Picture a histidine on a strand of our target, a nitrogen regulatory protein, with arginines nearby and hydrophobic side chains stretching away to one side. Our binder lays two helices against this surface. Every structure and effect I describe is a model's prediction, plausible but untested.

Here is the target: MTDTSLTIENILAPELTLCRVPASSKKRVMETIAEQIQQHDALLSDTQIFTNLVARERLGSTGIGQGIAIPHCRLEGLDHVVGVLLTLEEGVAFDAIDNQPVDLVFTLIVPKEATSEHLELLSQLAEKFNERAFCDQLRQCTDAGSLYRRMTAETS

And here is the starting binder: HSFLQLLFQVSKIQFIDFIDELLEQIEKGEVDEEETKEKIKEFEEFLFKRFVRMFLNNGLTVEEARYYHENFMKEMWKKLNQ

The two are predicted to dock like this:
Amino acid sequence: MTDTSLTIENILAPELTLCRVPASSKKRVMETIAEQIQQHDALLSDTQIFTNLVARERLGSTGIGQGIAIPHCRLEGLDHVVGVLLTLEEGVAFDAIDNQPVDLVFTLIVPKEATSEHLELLSQLAEKFNERAFCDQLRQCTDAGSLYRRMTAETS
Amino acid sequence: HSFLQLLFQVSKIQFIDFIDELLEQIEKGEVDEEETKEKIKEFEEFLFKRFVRMFLNNGLTVEEARYYHENFMKEMWKKLNQ
Repeated sequence: MTDTSLTIENILAPELTLCRVPASSKKRVMETIAEQIQQHDALLSDTQIFTNLVARERLGSTGIGQGIAIPHCRLEGLDHVVGVLLTLEEGVAFDAIDNQPVDLVFTLIVPKEATSEHLELLSQLAEKFNERAFCDQLRQCTDAGSLYRRMTAETS
Repeated sequence: HSFLQLLFQVSKIQFIDFIDELLEQIEKGEVDEEETKEKIKEFEEFLFKRFVRMFLNNGLTVEEARYYHENFMKEMWKKLNQ
């Protein structure tokens, strides 16, 4: 079912893994994500990324419950999927269905021309985040390197 | 079963994404009526396979997965129509 070339390990870079970020609002979280992506790839526009993240979020919250959100959007000019993993220093209101604050965020930015590839990635993320112990291990990381390694390690 | 809540929430997210993309394709004239029906069938089968996998992994049956998937899709289509 899963395309083996489109996996979490292939879309997440260490430079786009952020640990215990001090953002204190949903807006600031999305701004931080957009800024980090532009710092990683200066050809991409943080303003456009932020705008597209907000636009998708308005269609329905991407907070999936238990302190987790999976913001995402399509972006013109992008030729590959970009993943951003962050944990927050404190939980932030994200309009999640269970009304719990979010402190674990995985963002997907996908090419405009890609039609369904992110659906498979959303399924992979759902399976990983369904494991409470795994999520707690991510939350317990105190530096970006540890967080990246824990996220990209095999779990079987 | 806590896996159901996660499965339903992620599936709702995927449904929203699918519809948003499909409507854009229709607006641009990139898909006709027959292609639209086929894309919908493919998406429902994609979710069905995920429901079955999650149910079997949690000791439940294909029949239960089918029941919940059918009800989930009916609710999503109902909400789309208002």

That histidine is the target's H72, and it meets D17 on the binder's first helix. Each variant makes swaps in the working design, meaning the best so far.

We begin with D17Y, K49W and R53Y, and the predicted interaction suffers badly. D17 had a salt bridge to the target's R56 and hydrogen bonds to H72 and H118. On the second helix, R53 paired with the target's E127, while K49 had no lasting partner. Losing those charge pairs may be the cause, but the model cannot place this variant reliably.

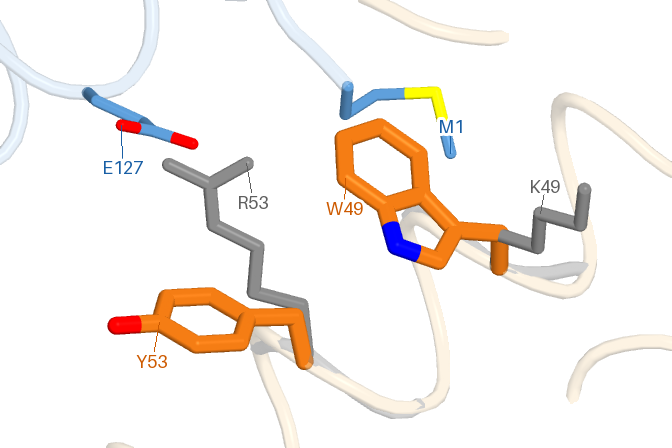
K49W and R53Y laid onto the earlier pose near target M1 and E127, with old side chains gray, new ones orange and target residues blue. Throughout, dashed lines are the polar contacts of just the one model drawn; the text counts only contacts that most of the models share.

Following S2R, Q9A and E21I, all on the first helix, the binder is predicted to bind more strongly. Where serine was idle, R2 hydrogen-bonds to the target's Q66 and the backbone of F129 and N130, despite the like charge of R132 nearby. A9 keeps target I64 and adds I97; I21 keeps T115 and adds R74. Any of these could help, and together they become the working design.

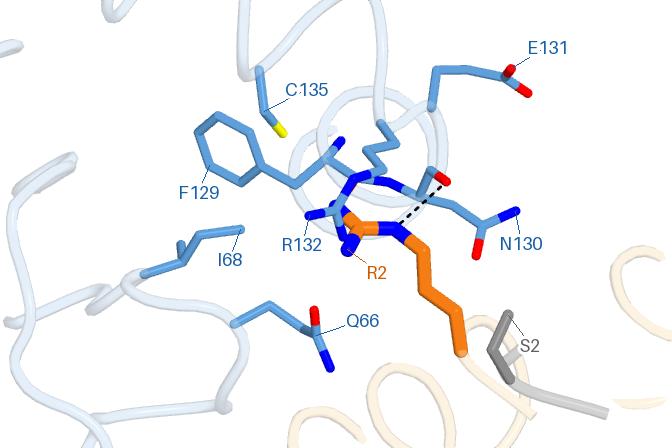
S2R beside target Q66, F129, N130 and R132.

Now set A9G, F43I and R53K against the working design: predicted binding is about the same. Glycine only grazes the target's I64 and I97, and I43, on the second helix, nearly loses L119. Lysine preserves the bridge to target E127. A tie is not carried forward.

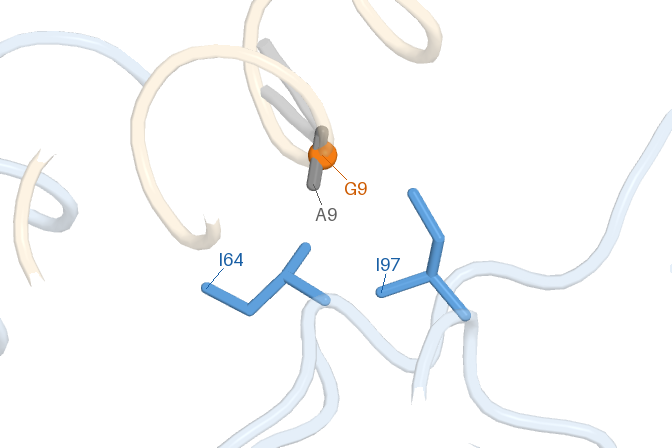
A9G beside target I64 and I97.

The binder is altered by I16V, R53N and M54F, and its modelled grip stays much as it was. Valine, branched like isoleucine, still rests against the target's R56 and L59. On the second helix, F54 trades target N130 for A126. N53 gives up the E127 bridge, which therefore looks dispensable.

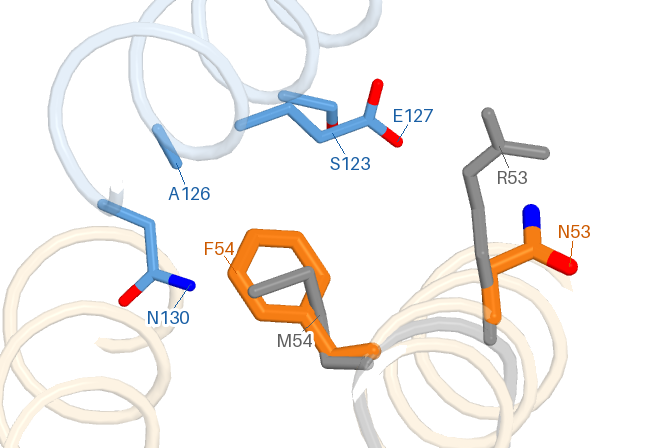
M54F and R53N near target A126, E127 and N130.

With F43V alone, engagement likely remains steady. Valine falls short of the target's L119, so the ring's contact there seems to add little.

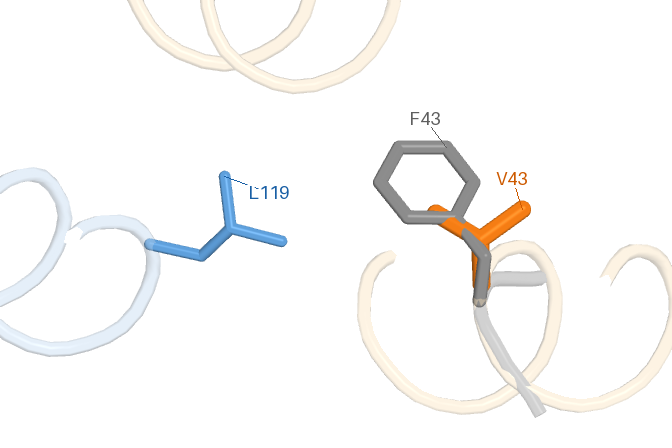
F43V beside target L119.

With F3L, Q14H and F43Y, the computed interaction suffers heavily. Q14, on the first helix, hydrogen-bonded to the target's S123 and L119 backbone and leaned on L122; histidine merely rests against L119. L3 loses a backbone hydrogen bond to target N130, and Y43 loses L119. Having seen position 43 tolerate change, I suspect the other swaps.

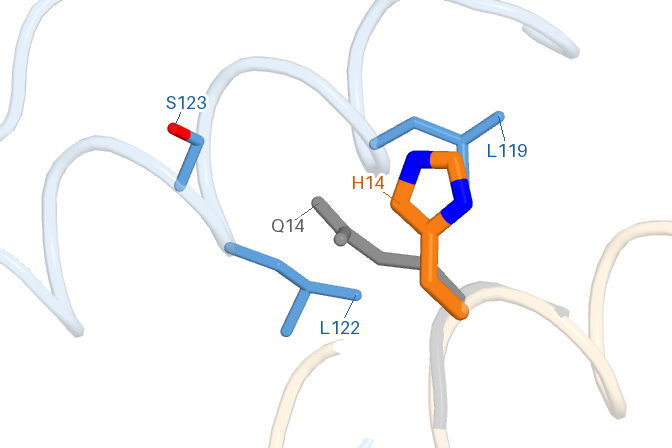
Q14H beside target L119, L122 and S123.

Following I13S, I16L and F46L, predicted binding is weaker. On the first helix, serine exchanges isoleucine's packing against the target's T62 and I70 for a hydrogen bond to R56, while L16 only brushes R56 and L59. On the second, L46 keeps target L119 but loses E120. The new bond apparently cannot repay the lost packing.

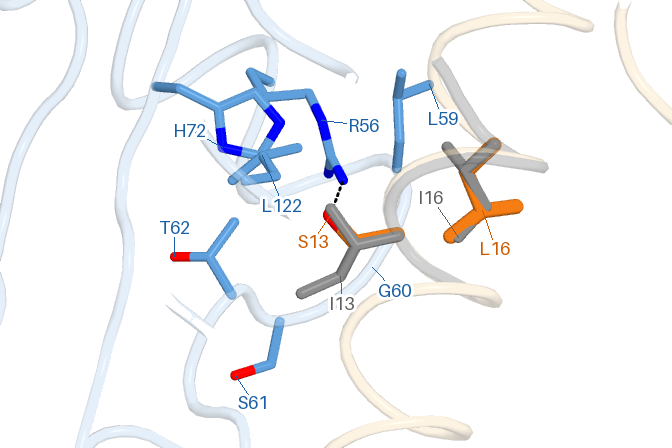
I13S and I16L near target R56, L59 and T62.

So, V10I, E24L and R53K versus the working design: they should bind about equally. On the first helix, I10 loses the target's I64 but stays against hydrophobic L122 and A126. L24 surrenders salt bridges to target R74 and K112 at no evident cost, and K53 again pairs with E127.

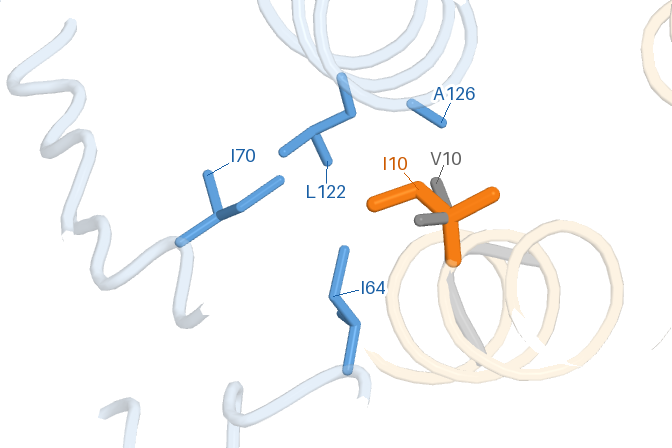
V10I among target I64, L122 and A126.

Q14N, I21D and E24I loosen the predicted grip sharply. Asparagine has glutamine's amide on a shorter stem, and it misses the hydrogen bonds to the target's L119 and S123. D21 swaps packing against target R74 and T115 for a bridge to R74, while I24 loses its bridges. Reach at position 14 may matter, though it is not tested alone.

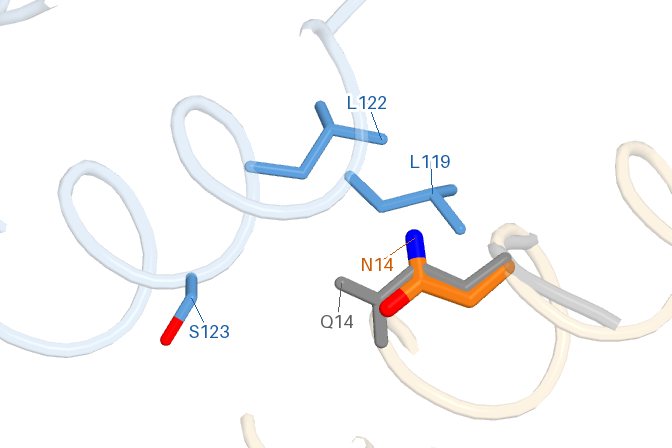
Q14N beside target L119, L122 and S123.

With R2Y, D20N and F46Y, engagement likely holds steady. Y2 still lies against the target's Q66 and R132 and bonds to the F129 backbone, suggesting that a positive charge is optional. N20, on the first helix, keeps target L59. Y46 replaces packing with hydrogen bonds to target E120 and S123.

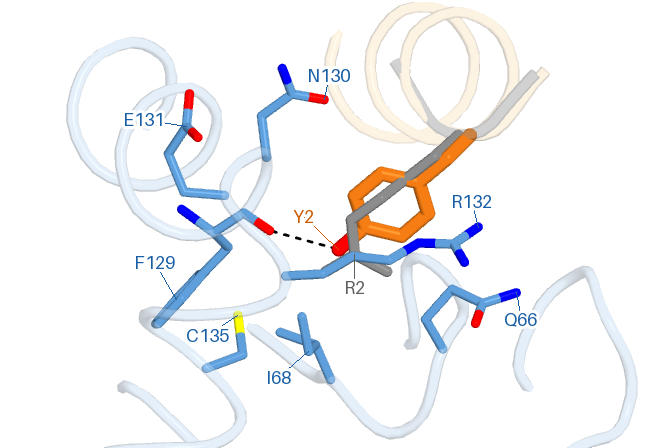
R2Y beside target Q66, F129, N130 and R132.

Under L6V, I16M and F46V, the modelled interaction suffers. L6, early in the first helix, touched the target's I64 and N130; the shorter valine finds only A126. M16 skims target R56 and L59, and V46 loses L119 and E120. Thinner packing is the probable cause.

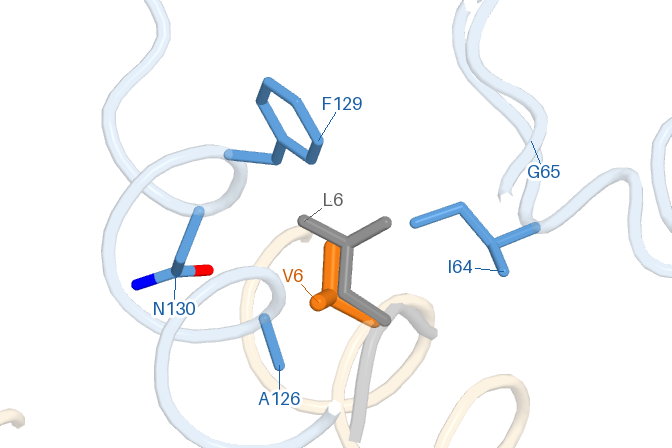
L6V near target I64, A126 and N130.

Following V10R, R53S and M54N, the binder is expected to bind far more weakly. Arginine brings a long, charged chain to a hydrophobic patch, retaining the target's A126 but losing I64 and L122. S53 and N54 both let go of the target. Since the bridge from 53 looked dispensable, positions 10 and 54 are the likelier culprits.

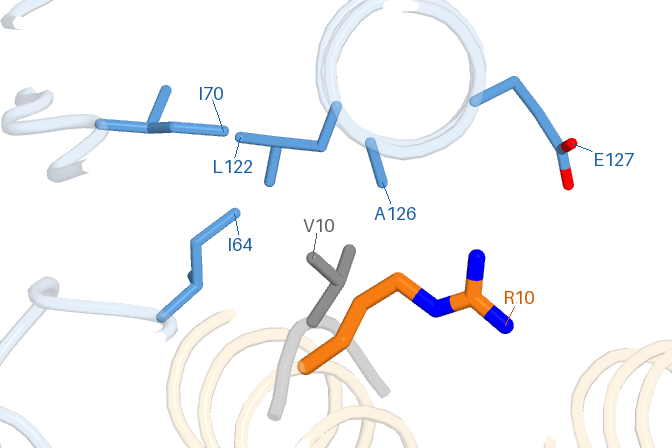
V10R among target I64, L122 and A126.

Compare L6F with the working design, and predicted binding is about level. The ring keeps the target's I64 and N130 and adds Q66, I68 and F129. But binder R2 and Q5 lose hydrogen bonds to target F129 and Q66 respectively, perhaps cancelling the gain.

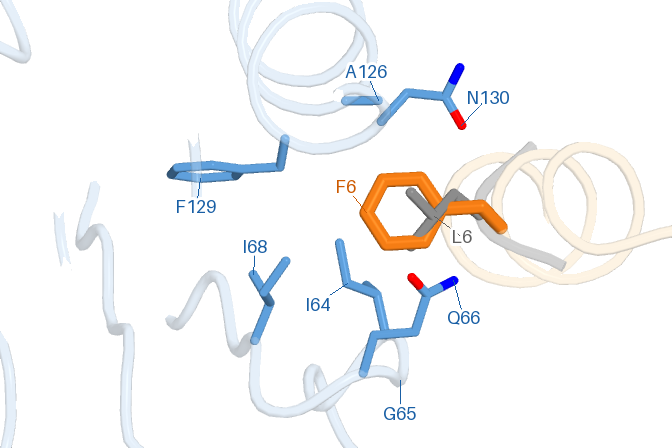
L6F near target I64, Q66, I68, F129 and N130.

The binder is altered by F3L, V10F and F46S, and its computed grip loosens greatly. F10 reaches the target's I70 and L125 but leaves L122, so it may be too bulky to sit as valine does. L3 again loses its bond to target N130, and little S46 loses its contacts.

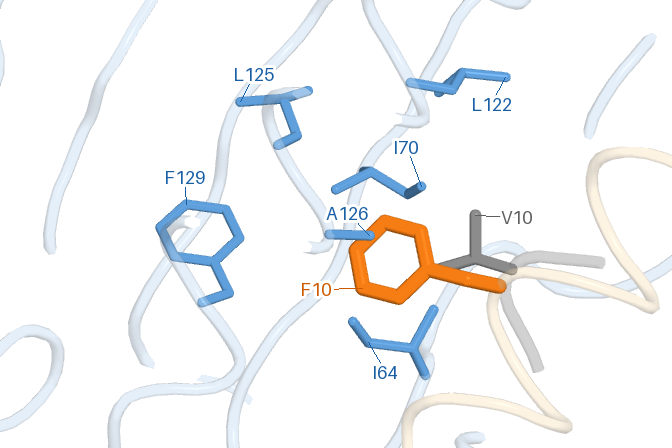
V10F among target I64, I70, L122 and L125.

With F3M, I13Y and I16T, engagement likely fades a great deal. M3 keeps the bond to the target's N130, and Y13 gains backbone bonds to S61 and T62, but T16 loses R56. Y13 also presses against target H72, while binder D17 loses its packing there and D20 leaves L59. Perhaps the large ring displaces its neighbours.

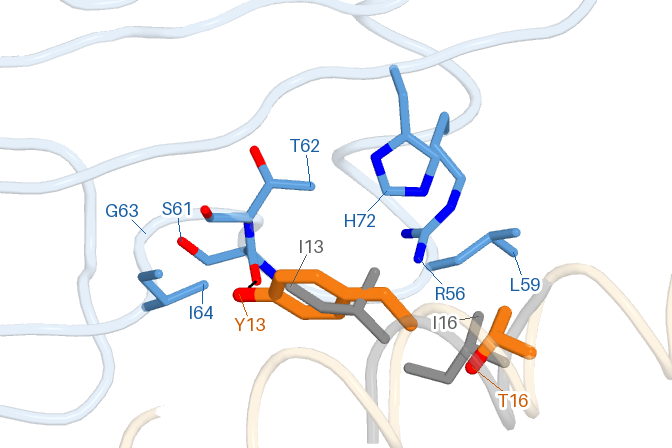
I13Y and I16T near target R56, S61, T62 and H72.

With F3Y, E24M and F46Y, the predicted interaction is essentially unaffected. Y46 again hydrogen-bonds to the target's S123, and M24 gives up the salt bridges. Y3 loses the bond to target N130, so that loss alone hardly explains the F3L results.

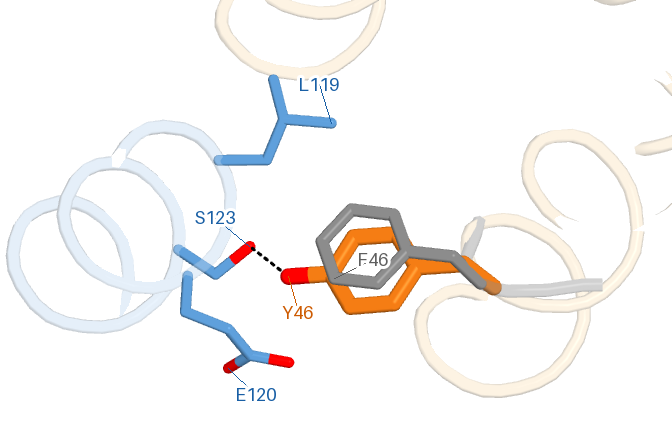
F46Y beside target L119, E120 and S123.

Following R50N, on the second helix, the binder is predicted to bind more strongly. Asparagine keeps the hydrogen bond to the target's S123 and sheds arginine's packing there. A short, neutral side chain may be easier to hold in place, but the contacts alone don't explain the gain. This becomes the working design.

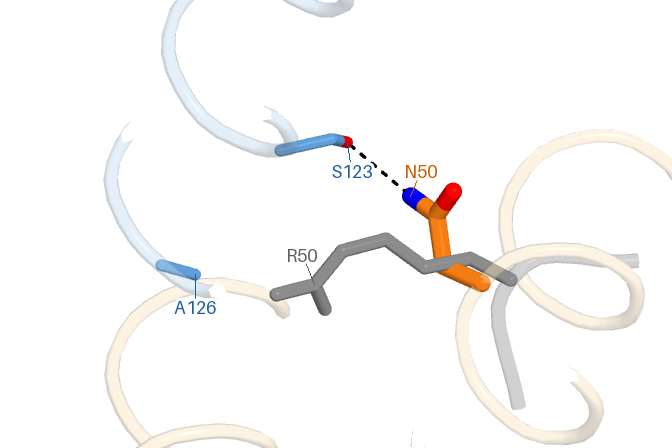
R50N beside target S123 and A126.

So, D20E versus that working design: they are expected to bind about the same. Aspartate rested on the target's L59, whereas the longer glutamate only brushes L59 and R56, forming no salt bridge.

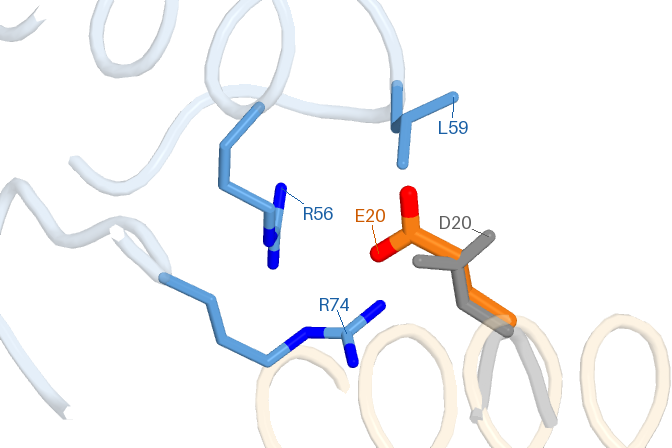
D20E near target R56, L59 and R74.

The best design overall, then, carries S2R, Q9A, E21I and R50N, and its interface is modelled with confidence: HRFLQLLFAVSKIQFIDFIDILLEQIEKGEVDEEETKEKIKEFEEFLFKNFVRMFLNNGLTVEEARYYHENFMKEMWKKLNQ

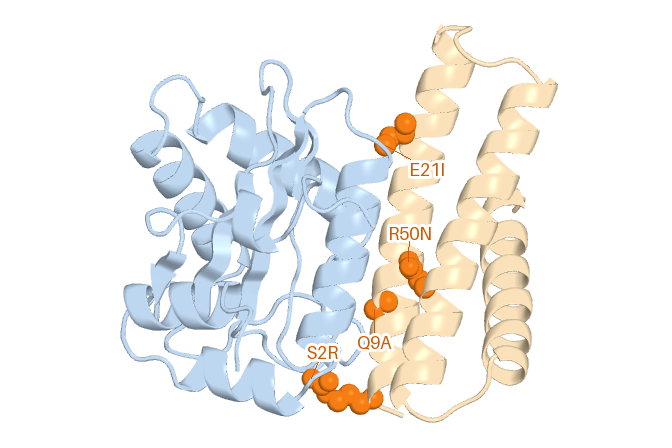
The final complex, with the target pale blue, the binder pale orange and side chains changed from the start as orange spheres.

What does this target want? The predictions favor an interface carried by the binder's first helix, though most evidence comes from grouped swaps. They favor aspartate at 17 for the target's R56, H72 and H118, and glutamine at 14 to reach L119 and S123. They favor compact, branched hydrophobes at 10, 13 and 16, facing target L122, T62 and L59 respectively, and leucine or phenylalanine at 6. Arginine or tyrosine at 2, a small residue at 9 and isoleucine at 21 fit too.

On the second helix, they favor an aromatic ring at 46 and asparagine at 50, both near the target's S123. Binder positions 20, 24, 43 and 53 look forgiving.

And they argue against replacing binder D17 or Q14, putting charge or a ring at 10, using serine or tyrosine at 13, or giving up the rings at 3 and 46. More contacts need not mean tighter predicted binding.